# Side-chain variants of a nanobody against the toxin RelE

RelE is the toxin of a bacterial addiction module, or toxin–antitoxin pair. The site considered here consisted mostly of loops, with contributions from strands and a helix, and mixed acidic, basic and hydrophobic side chains.

Target sequence: MTWSVTLAWKVELTDTAKKQLAKLDKTQAQRITKYLRRVMMLEDPRDAGKALTGNFRTYWRYRVGDYRVICELRDDELVIVAVMIGHRSEVYE

Starting nanobody: QVQLQESGGGLVQPGGSLRLSCAASGFTFRWYTMNWVRQAPGEGREWVSSISSYGDRIYYADSVKGRFTIARDNVKNTLYLLMDSLKSDDTAVYYCARRVGIRIGRVSESVSWGQGTQVTVSS

Here is the predicted structure of the unmutated complex.
């Protein structure tokens, strides 16, 4: 029985995040994708990255080189939703 | 460390009501989906209800829909289960649980449990 290898957490990207990822060169986009694959294998994705203080909701920020990935973590759906991907100068830390 | 403390169980007649509470500590409660699970004597554990971190997504097992109401208070770090129209089939130990969904290999889901509170529905 190999339930955990395939279905713990799933990564989805919003339309905004897809467009942002598509603007990066191939190497940087692959680094970000590879990083997110590691995060989805964690027991709790909050063990990496940091909480990003917001108005009404807590988002999670992950760092990949000079880039930041902002995610909403949905435990009830086991989904990591990447909502924004950007250079550190364009994303609050 | 994660600590969950259930309370509010007891003996009630069929058709009666109970309110269960679960006090949470040792983690940031408002970040996590919380769950009620129950276990009748000699049975496996049965999922009852879940509520998302902000309470905007709520789920019930078919066996309890319309009779049970899950709620949470993120200021008091407390999870609730309001049980109405209780039946003998609802007799079980009720647990609150924080479920973290990463499993590697053939392990069960990562779940932190309380000690449970007994609910007995008997005439």
């Amino acid at each position: 029985m190999t339930w955990s290898v395939t279905l713990a957490w799933k990564v989805e990207l919003t339309d905004t995040a897809k467009k942002q990822l598509a603007k990066l060169d191939k190497t940087q986009a692959q680094r970000i994708t590879k990083y997110l694959r590691r995060v989805m294998m964690l027991e709790d994705p909050r063990d990496a990255g940091k909480a990003l203080t917001g108005n009404f909701r807590t988002y999670w920020r992950y760092r990949v080189g000079d880039y930041r990935v902002i995610c909403e973590l949905r435990d009830d759906e086991l989904v990591i939703v990447a909502v924004m991907i950007g250079h550190r100068s364009e994303v609050y830390e | 460390q994660v600590q969950l403390q259930e309370s509010g169980g007891g003996l009630v007649q069929p058709g009666g009501s109970l309110r269960l509470s679960c006090a949470a500590s040792g983690f940031t409660f408002r970040w996590y989906t919380m769950n009620w699970v129950r276990q009748a004597p000699g049975e496996g554990r049965e999922w009852v209800s879940s509520i998302s971190s902000y309470g905007d997504r709520i789920y019930y097992a078919d066996s309890v829909k319309g009779r049970f109401t899950i709620a949470r208070d993120n200021v008091k770090n407390t999870l609730y289960l309001l049980m109405d129209s209780l039946k003998s089939d609802d007799t079980a130990v009720y647990y609150c649980a924080r479920r973290v969904g990463i499993r590697i290999g053939r392990v069960s889901e990562s779940v932190s449990w309380g000690q449970g509170t007994q609910v007995t529905v008997s005439s």

All structures and binding effects described here were predicted by computation rather than measured. Residues are numbered sequentially along each chain, not by an antibody convention. Each variant was made from, and compared with, the best design so far, termed the template.

## 1. W31Y + S108Y

W31Y + S108Y produced far looser predicted binding. In CDR1, Trp31 had lain against target Arg46, Ala51, Thr58 and Trp60, whereas Ser108 in CDR3 only grazed target Trp3. The variant could not be placed reliably. A smaller ring may have covered that patch poorly, although the swaps could not be separated.

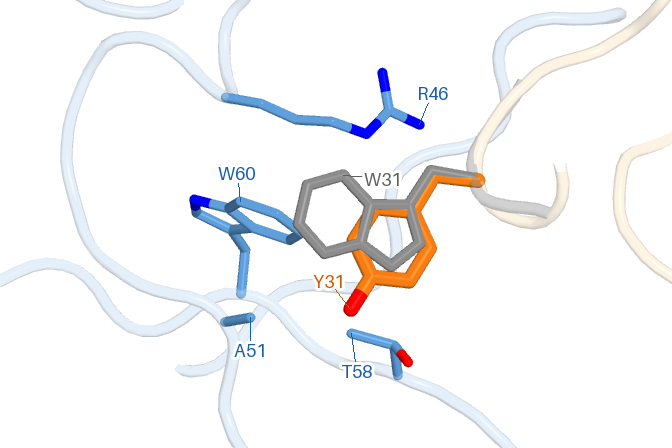
W31Y overlaid on the earlier pose, with the old side chain gray, the new one orange, and target Arg46, Ala51, Thr58 and Trp60 blue. Here and below, any dashes link polar atoms that lie close in one sampled model; the discussion ignores those that don't recur across predictions.

## 2. Y54N + I104R

Y54N + I104R was examined next and greatly diminished modelled binding. Tyr54 in CDR2 had rested on target Arg57 and hydrogen-bonded to the backbone of target Thr58; Ile104 had scarcely reached target Met41. No dependable pose emerged, perhaps because asparagine lacked the ring's reach and surface.

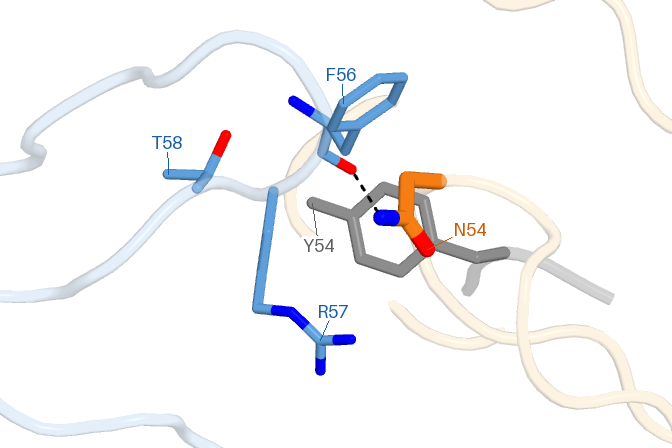
Y54N beside target Phe56, Arg57 and Thr58.

## 3. R30G + R57Y

When R30G + R57Y was introduced, predicted binding was severely weakened. Binder Arg30 had been marginal, but binder Arg57 had formed a salt bridge with target Asp76, despite lying near target Arg74. Neutral tyrosine could not preserve that bridge, which may explain the variant's uncertain placement.

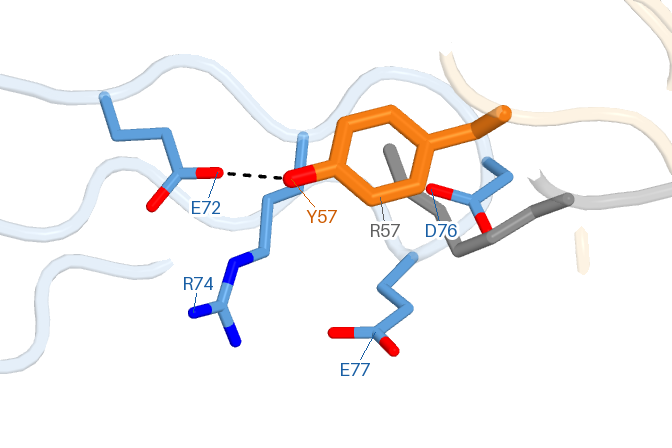
R57Y among target Glu72, Arg74, Asp76 and Glu77.

## 4. G101F + R103L

G101F + R103L gave much looser computed binding. In CDR3, Gly101 had skimmed target Trp9, Glu43 and Leu78, and Arg103 had lacked a stable partner. The complex was unresolved; phenylalanine may have crowded the interface or restricted the loop's backbone.

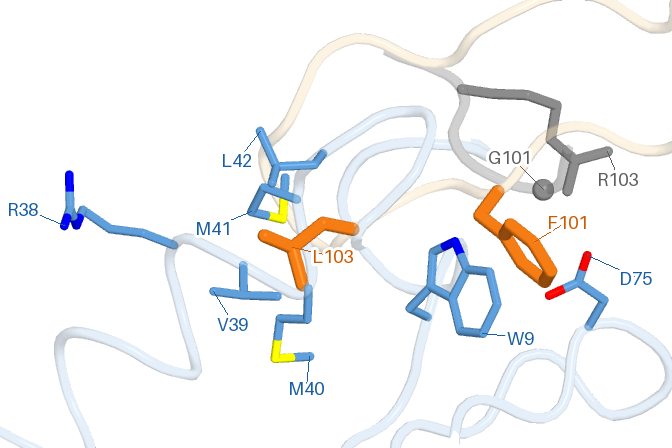
G101F + R103L overlaid on the earlier pose, with target Trp9, Arg38 to Leu42, and Asp75.

## 5. V100W + E109L

The pair V100W + E109L enhanced predicted binding and became the template. Binder Val100 had touched target Glu43 and Asp44, yet Trp100 made no persistent contact. Leu109, replacing a largely unengaged glutamate, settled against target Ser4 and Val5. The pose shifted, and binder Ser108 gained a hydrogen bond to target Glu43. Either the nonpolar packing or the repositioning could have helped.

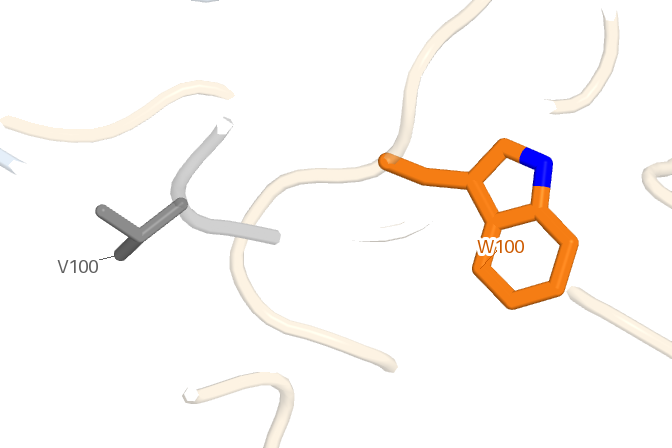
V100W with the old binder overlaid on the new pose and no target residue near enough to draw.

## 6. Y59K + R99Y

Introducing Y59K + R99Y weakened modelled binding sharply. Lys59 exchanged tyrosine's hydrogen bond and packing at target Asp76 for a salt bridge, and Tyr99 reached target Leu7 where arginine had been unengaged. However, the pose moved and binder Ser108 and Ser110 lost their hydrogen bonds to target Glu43, possibly outweighing those gains.

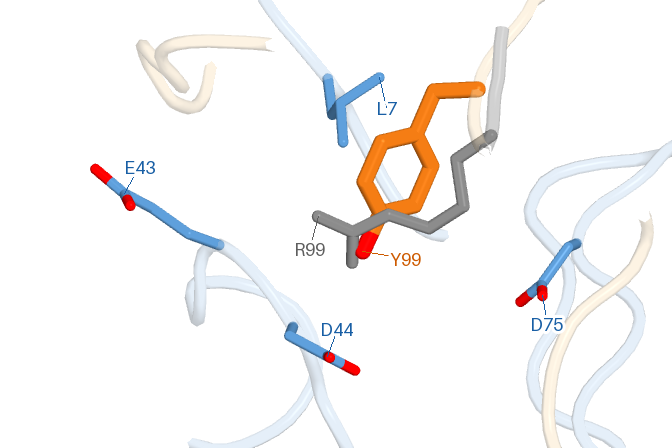
R99Y with target Leu7, Glu43, Asp44 and Asp75.

## 7. Y32R + S52Y

Y32R + S52Y produced far looser predicted binding than the template. Tyr32 had hydrogen-bonded to target Asp44 and leaned on target Arg46, while Ser52 had brushed target Asp76. Repulsion from Arg46 and crowding by the new tyrosine were both plausible, but no trustworthy structure distinguished them.

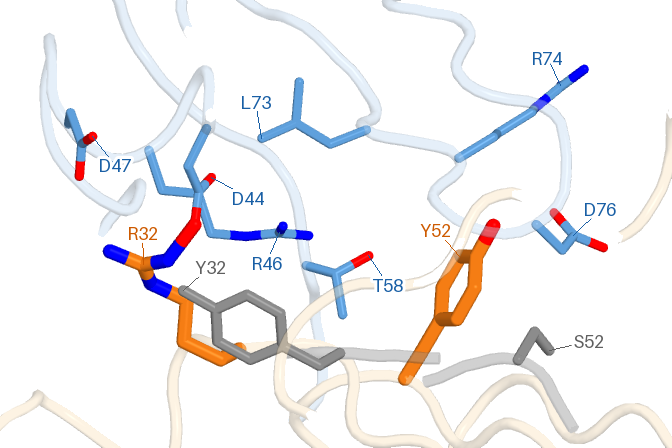
Y32R + S52Y with target residues including Asp44, Arg46, Arg74 and Asp76.

## 8. R57K + S108K

Here R57K + S108K was examined, and computed binding was greatly diminished. Binder Arg57 had bridged target Glu72 and Asp76, and Ser108 had hydrogen-bonded to target Glu43. The variant found no convincing orientation. Lysine retained the charge at position 57, so arginine's broader hydrogen-bonding group may have mattered, unless Lys108 was responsible.

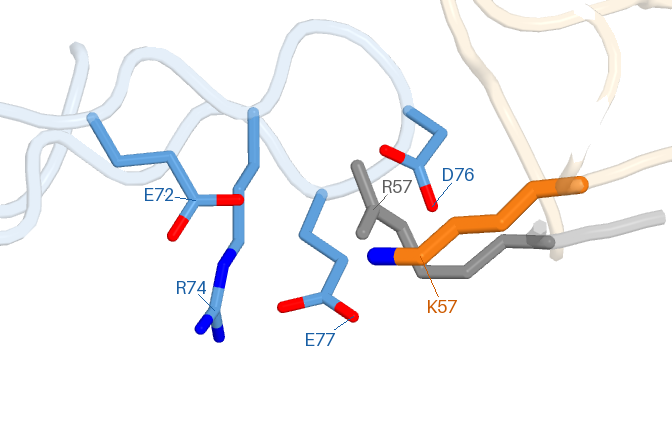
R57K near target Glu72, Arg74, Asp76 and Glu77.

## 9. R99T + R106I

With R99T + R106I introduced, predicted binding was much weakened. Arg99 had held no lasting contact, whereas Arg106 had lain across target Leu7 and Leu78. The pose became uncertain, perhaps because the shorter, branched isoleucine could not span those leucines.

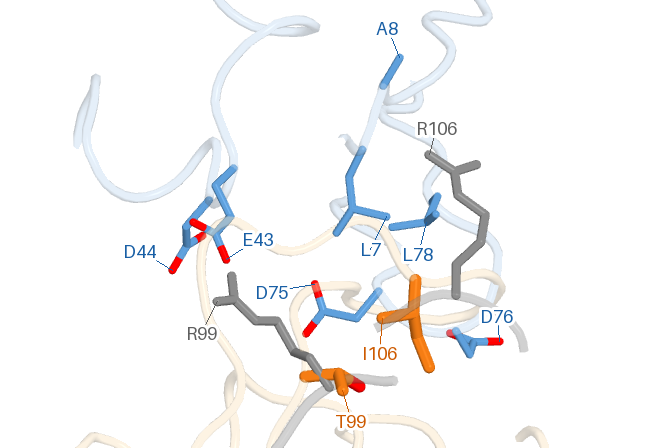
R99T + R106I overlaid on the earlier pose, with target residues including Leu7, Asp75 and Leu78.

## 10. R99G

R99G alone produced tighter predicted binding and was carried forward. Replacing the unengaged arginine, Gly99 only just reached target Asp75, but binder Gly101 gained a backbone-to-backbone hydrogen bond with that residue. Binder Thr33 and Arg57 gave up some contact with target Asp76. Removing the long side chain probably let CDR3 settle against the target loop.

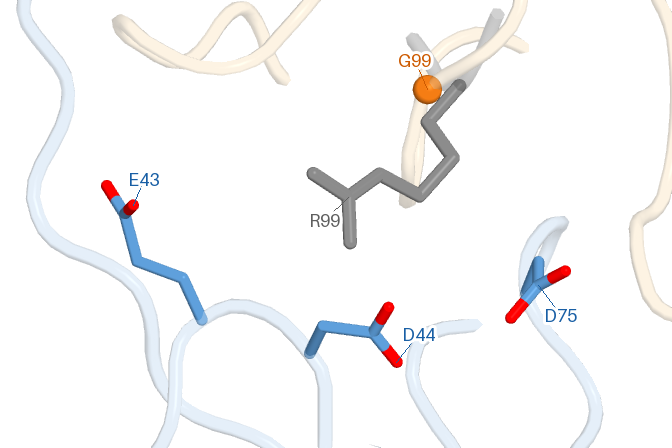
R99G beside target Glu43, Asp44 and Asp75.

## 11. Y59R + S108A

Modelled binding was essentially unaffected by Y59R + S108A, and the template was retained. Arg59 lost tyrosine's packing on target Asp76 without forming a salt bridge, while Ala108 met target Leu7 more closely than serine had. Binder Trp100 and Trp113 lost contact with target Leu78 and Trp3, respectively. Gains and losses may have cancelled.

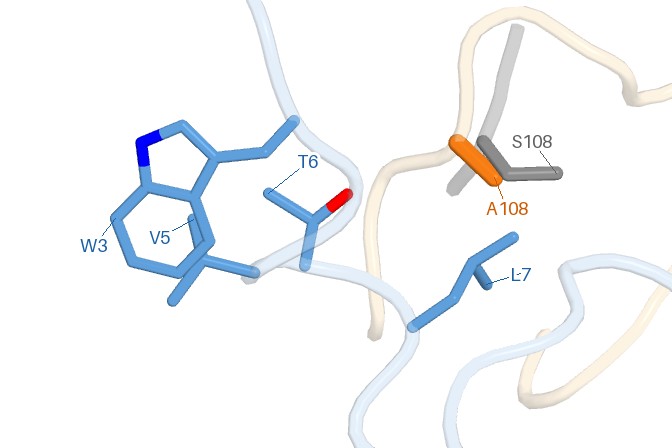
S108A with target Trp3, Val5, Thr6 and Leu7.

## 12. Y32T + R57S

When Y32T + R57S was introduced, expected binding fell steeply. Tyr32 had engaged target Asp44 and Arg46, and binder Arg57 had paired with target Asp76. No reliable complex resulted; the short hydroxyl side chains presumably replaced neither the ring nor the charge.

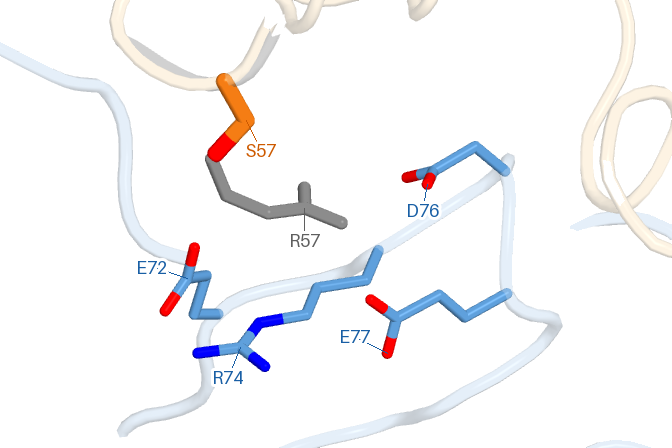
R57S overlaid on the earlier pose, with target Glu72, Arg74, Asp76 and Glu77.

## 13. W31L + S108I

W31L + S108I gave far looser predicted binding. Leu31 kept the backbone hydrogen bond to target Arg46 and contact with Trp60, but lost packing against Arg46 and Ala51. Unlike serine, Ile108 nestled among target Leu7, Ala8, Trp9 and Leu78, while binder Arg106 lost Leu78. Either loss might have outweighed the added hydrophobic contact.

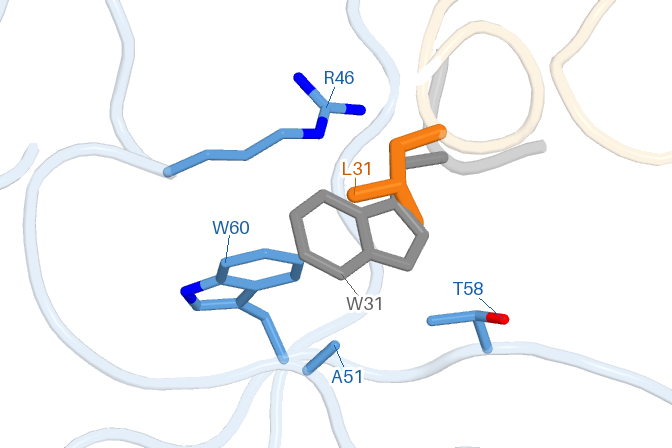
W31L against target Arg46, Ala51, Thr58 and Trp60.

## 14. T33K + Y54D

T33K + Y54D greatly diminished computed binding. Thr33 had sat against target Asp75, and Tyr54 had covered target Phe56, Arg57 and Thr58. Although both new charges appeared complementary to their neighbours, the variant had no well-defined pose, suggesting that shape mattered more than charge here.

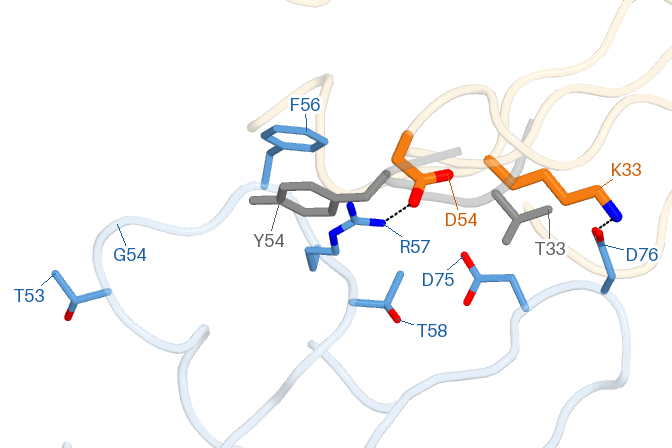
T33K + Y54D with target residues including Phe56, Arg57, Thr58 and Asp75.

## 15. R103F + L109E

Introducing R103F + L109E severely weakened predicted binding. In this template, Arg103 formed salt bridges with target Asp76 and Glu77; phenylalanine merely rested on Asp76. Glu109 lost leucine's faint contact with target Glu43, and the hydrogen bonds from binder Trp100 and Gly101 to target Asp75 disappeared. A less positive CDR3 probably suited this acidic surface poorly.

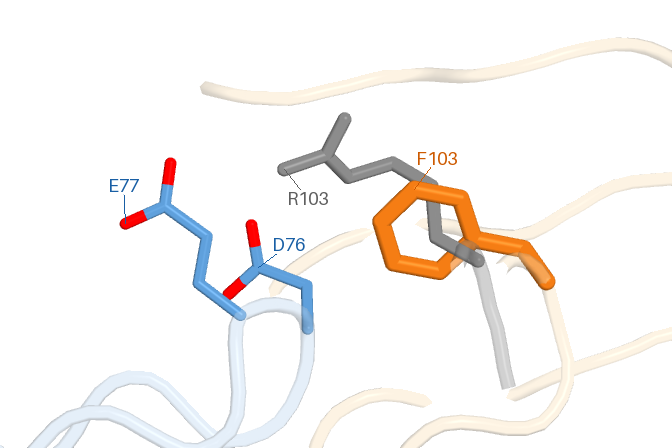
R103F beside target Asp76 and Glu77.

## 16. Y59N + S110K

Y59N + S110K produced tighter modelled binding and became the template. Asn59 replaced ring packing with a hydrogen bond to target Asp76, against which binder Arg103 now also packed. Lys110 lost serine's hydrogen bond to target Glu43, and binder Asp56 lost its salt bridge to target Arg57. A better fit around Asp76 was plausible, but these mixed changes did not clearly explain the gain.

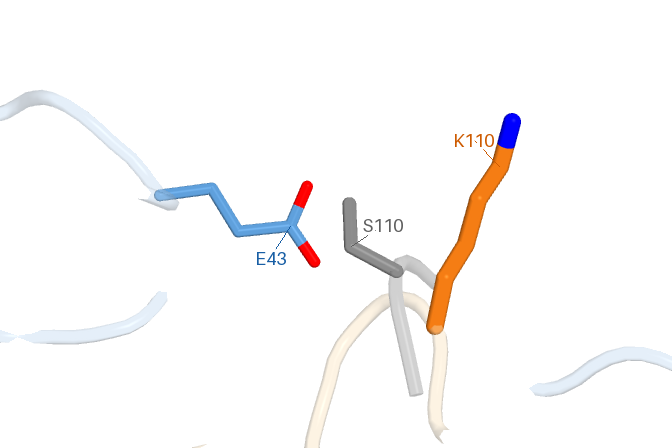
S110K near target Glu43.

## 17. L109G

Predicted binding was essentially unaffected by L109G, which was not adopted. Leu109 had contacted target Ser4, whereas glycine only grazed target Glu43. Binder Ser108 replaced Arg106 against target Leu78, and binder Trp100 lost target Leu7. The leucine side chain thus appeared dispensable in this template.

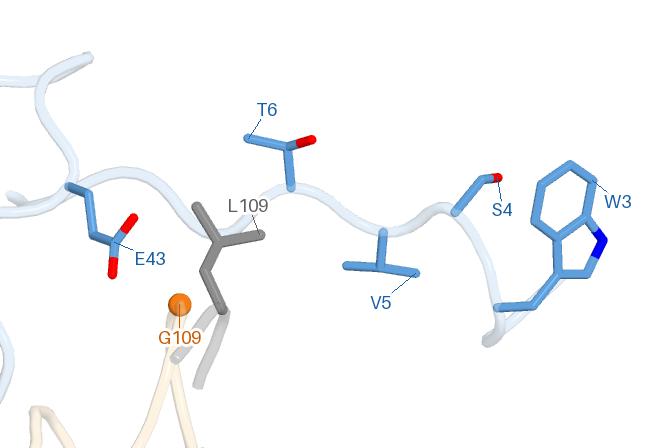
L109G with target Trp3 to Thr6 and Glu43.

## The best design and the target's preferences

Variant 16 ranked best overall, carrying Y59N + R99G + V100W + E109L + S110K. Its interface was modelled with confidence, and its predicted binding far exceeded that of the start.

Final nanobody: QVQLQESGGGLVQPGGSLRLSCAASGFTFRWYTMNWVRQAPGEGREWVSSISSYGDRINYADSVKGRFTIARDNVKNTLYLLMDSLKSDDTAVYYCARGWGIRIGRVSLKVSWGQGTQVTVSS

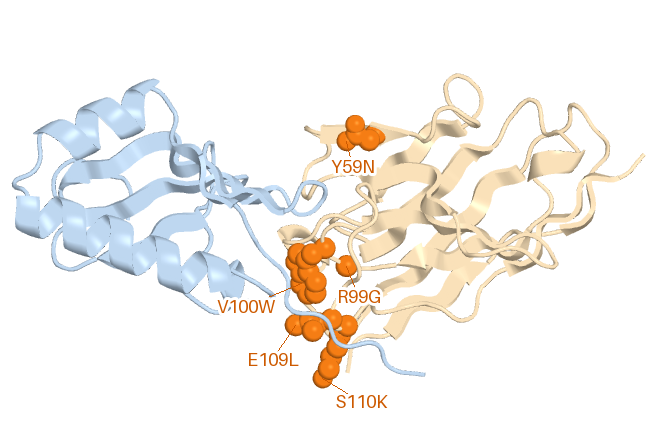
The final complex, with the target pale blue, the binder pale orange and side chains differing from the start as orange spheres.

The predictions favored a binder that gripped the target's acidic Asp75–Glu77 loop, using salt bridges from binder Arg57 and Arg103 and hydrogen bonds from Thr33, Asn59, Trp100 and the Gly101 backbone. Glycine at binder position 99 was the only benefit isolated by a single swap.

They also favored aromatic binder residues: Trp31 on target Ala51 and Trp60, Tyr32 on target Asp44 and Arg46, Tyr54 on target Arg57 and Thr58, and Trp100, which ultimately reached target Leu7, Trp9, Glu43 and Asp44. Binder positions 59, 108 and 109 tolerated some variation. Disfavored variants replaced the aromatics at 31, 32 or 54, removed the arginines at 57, 103 or 106, or added bulk at 33 or 101, although these swaps all came in pairs and their individual costs remained inferences.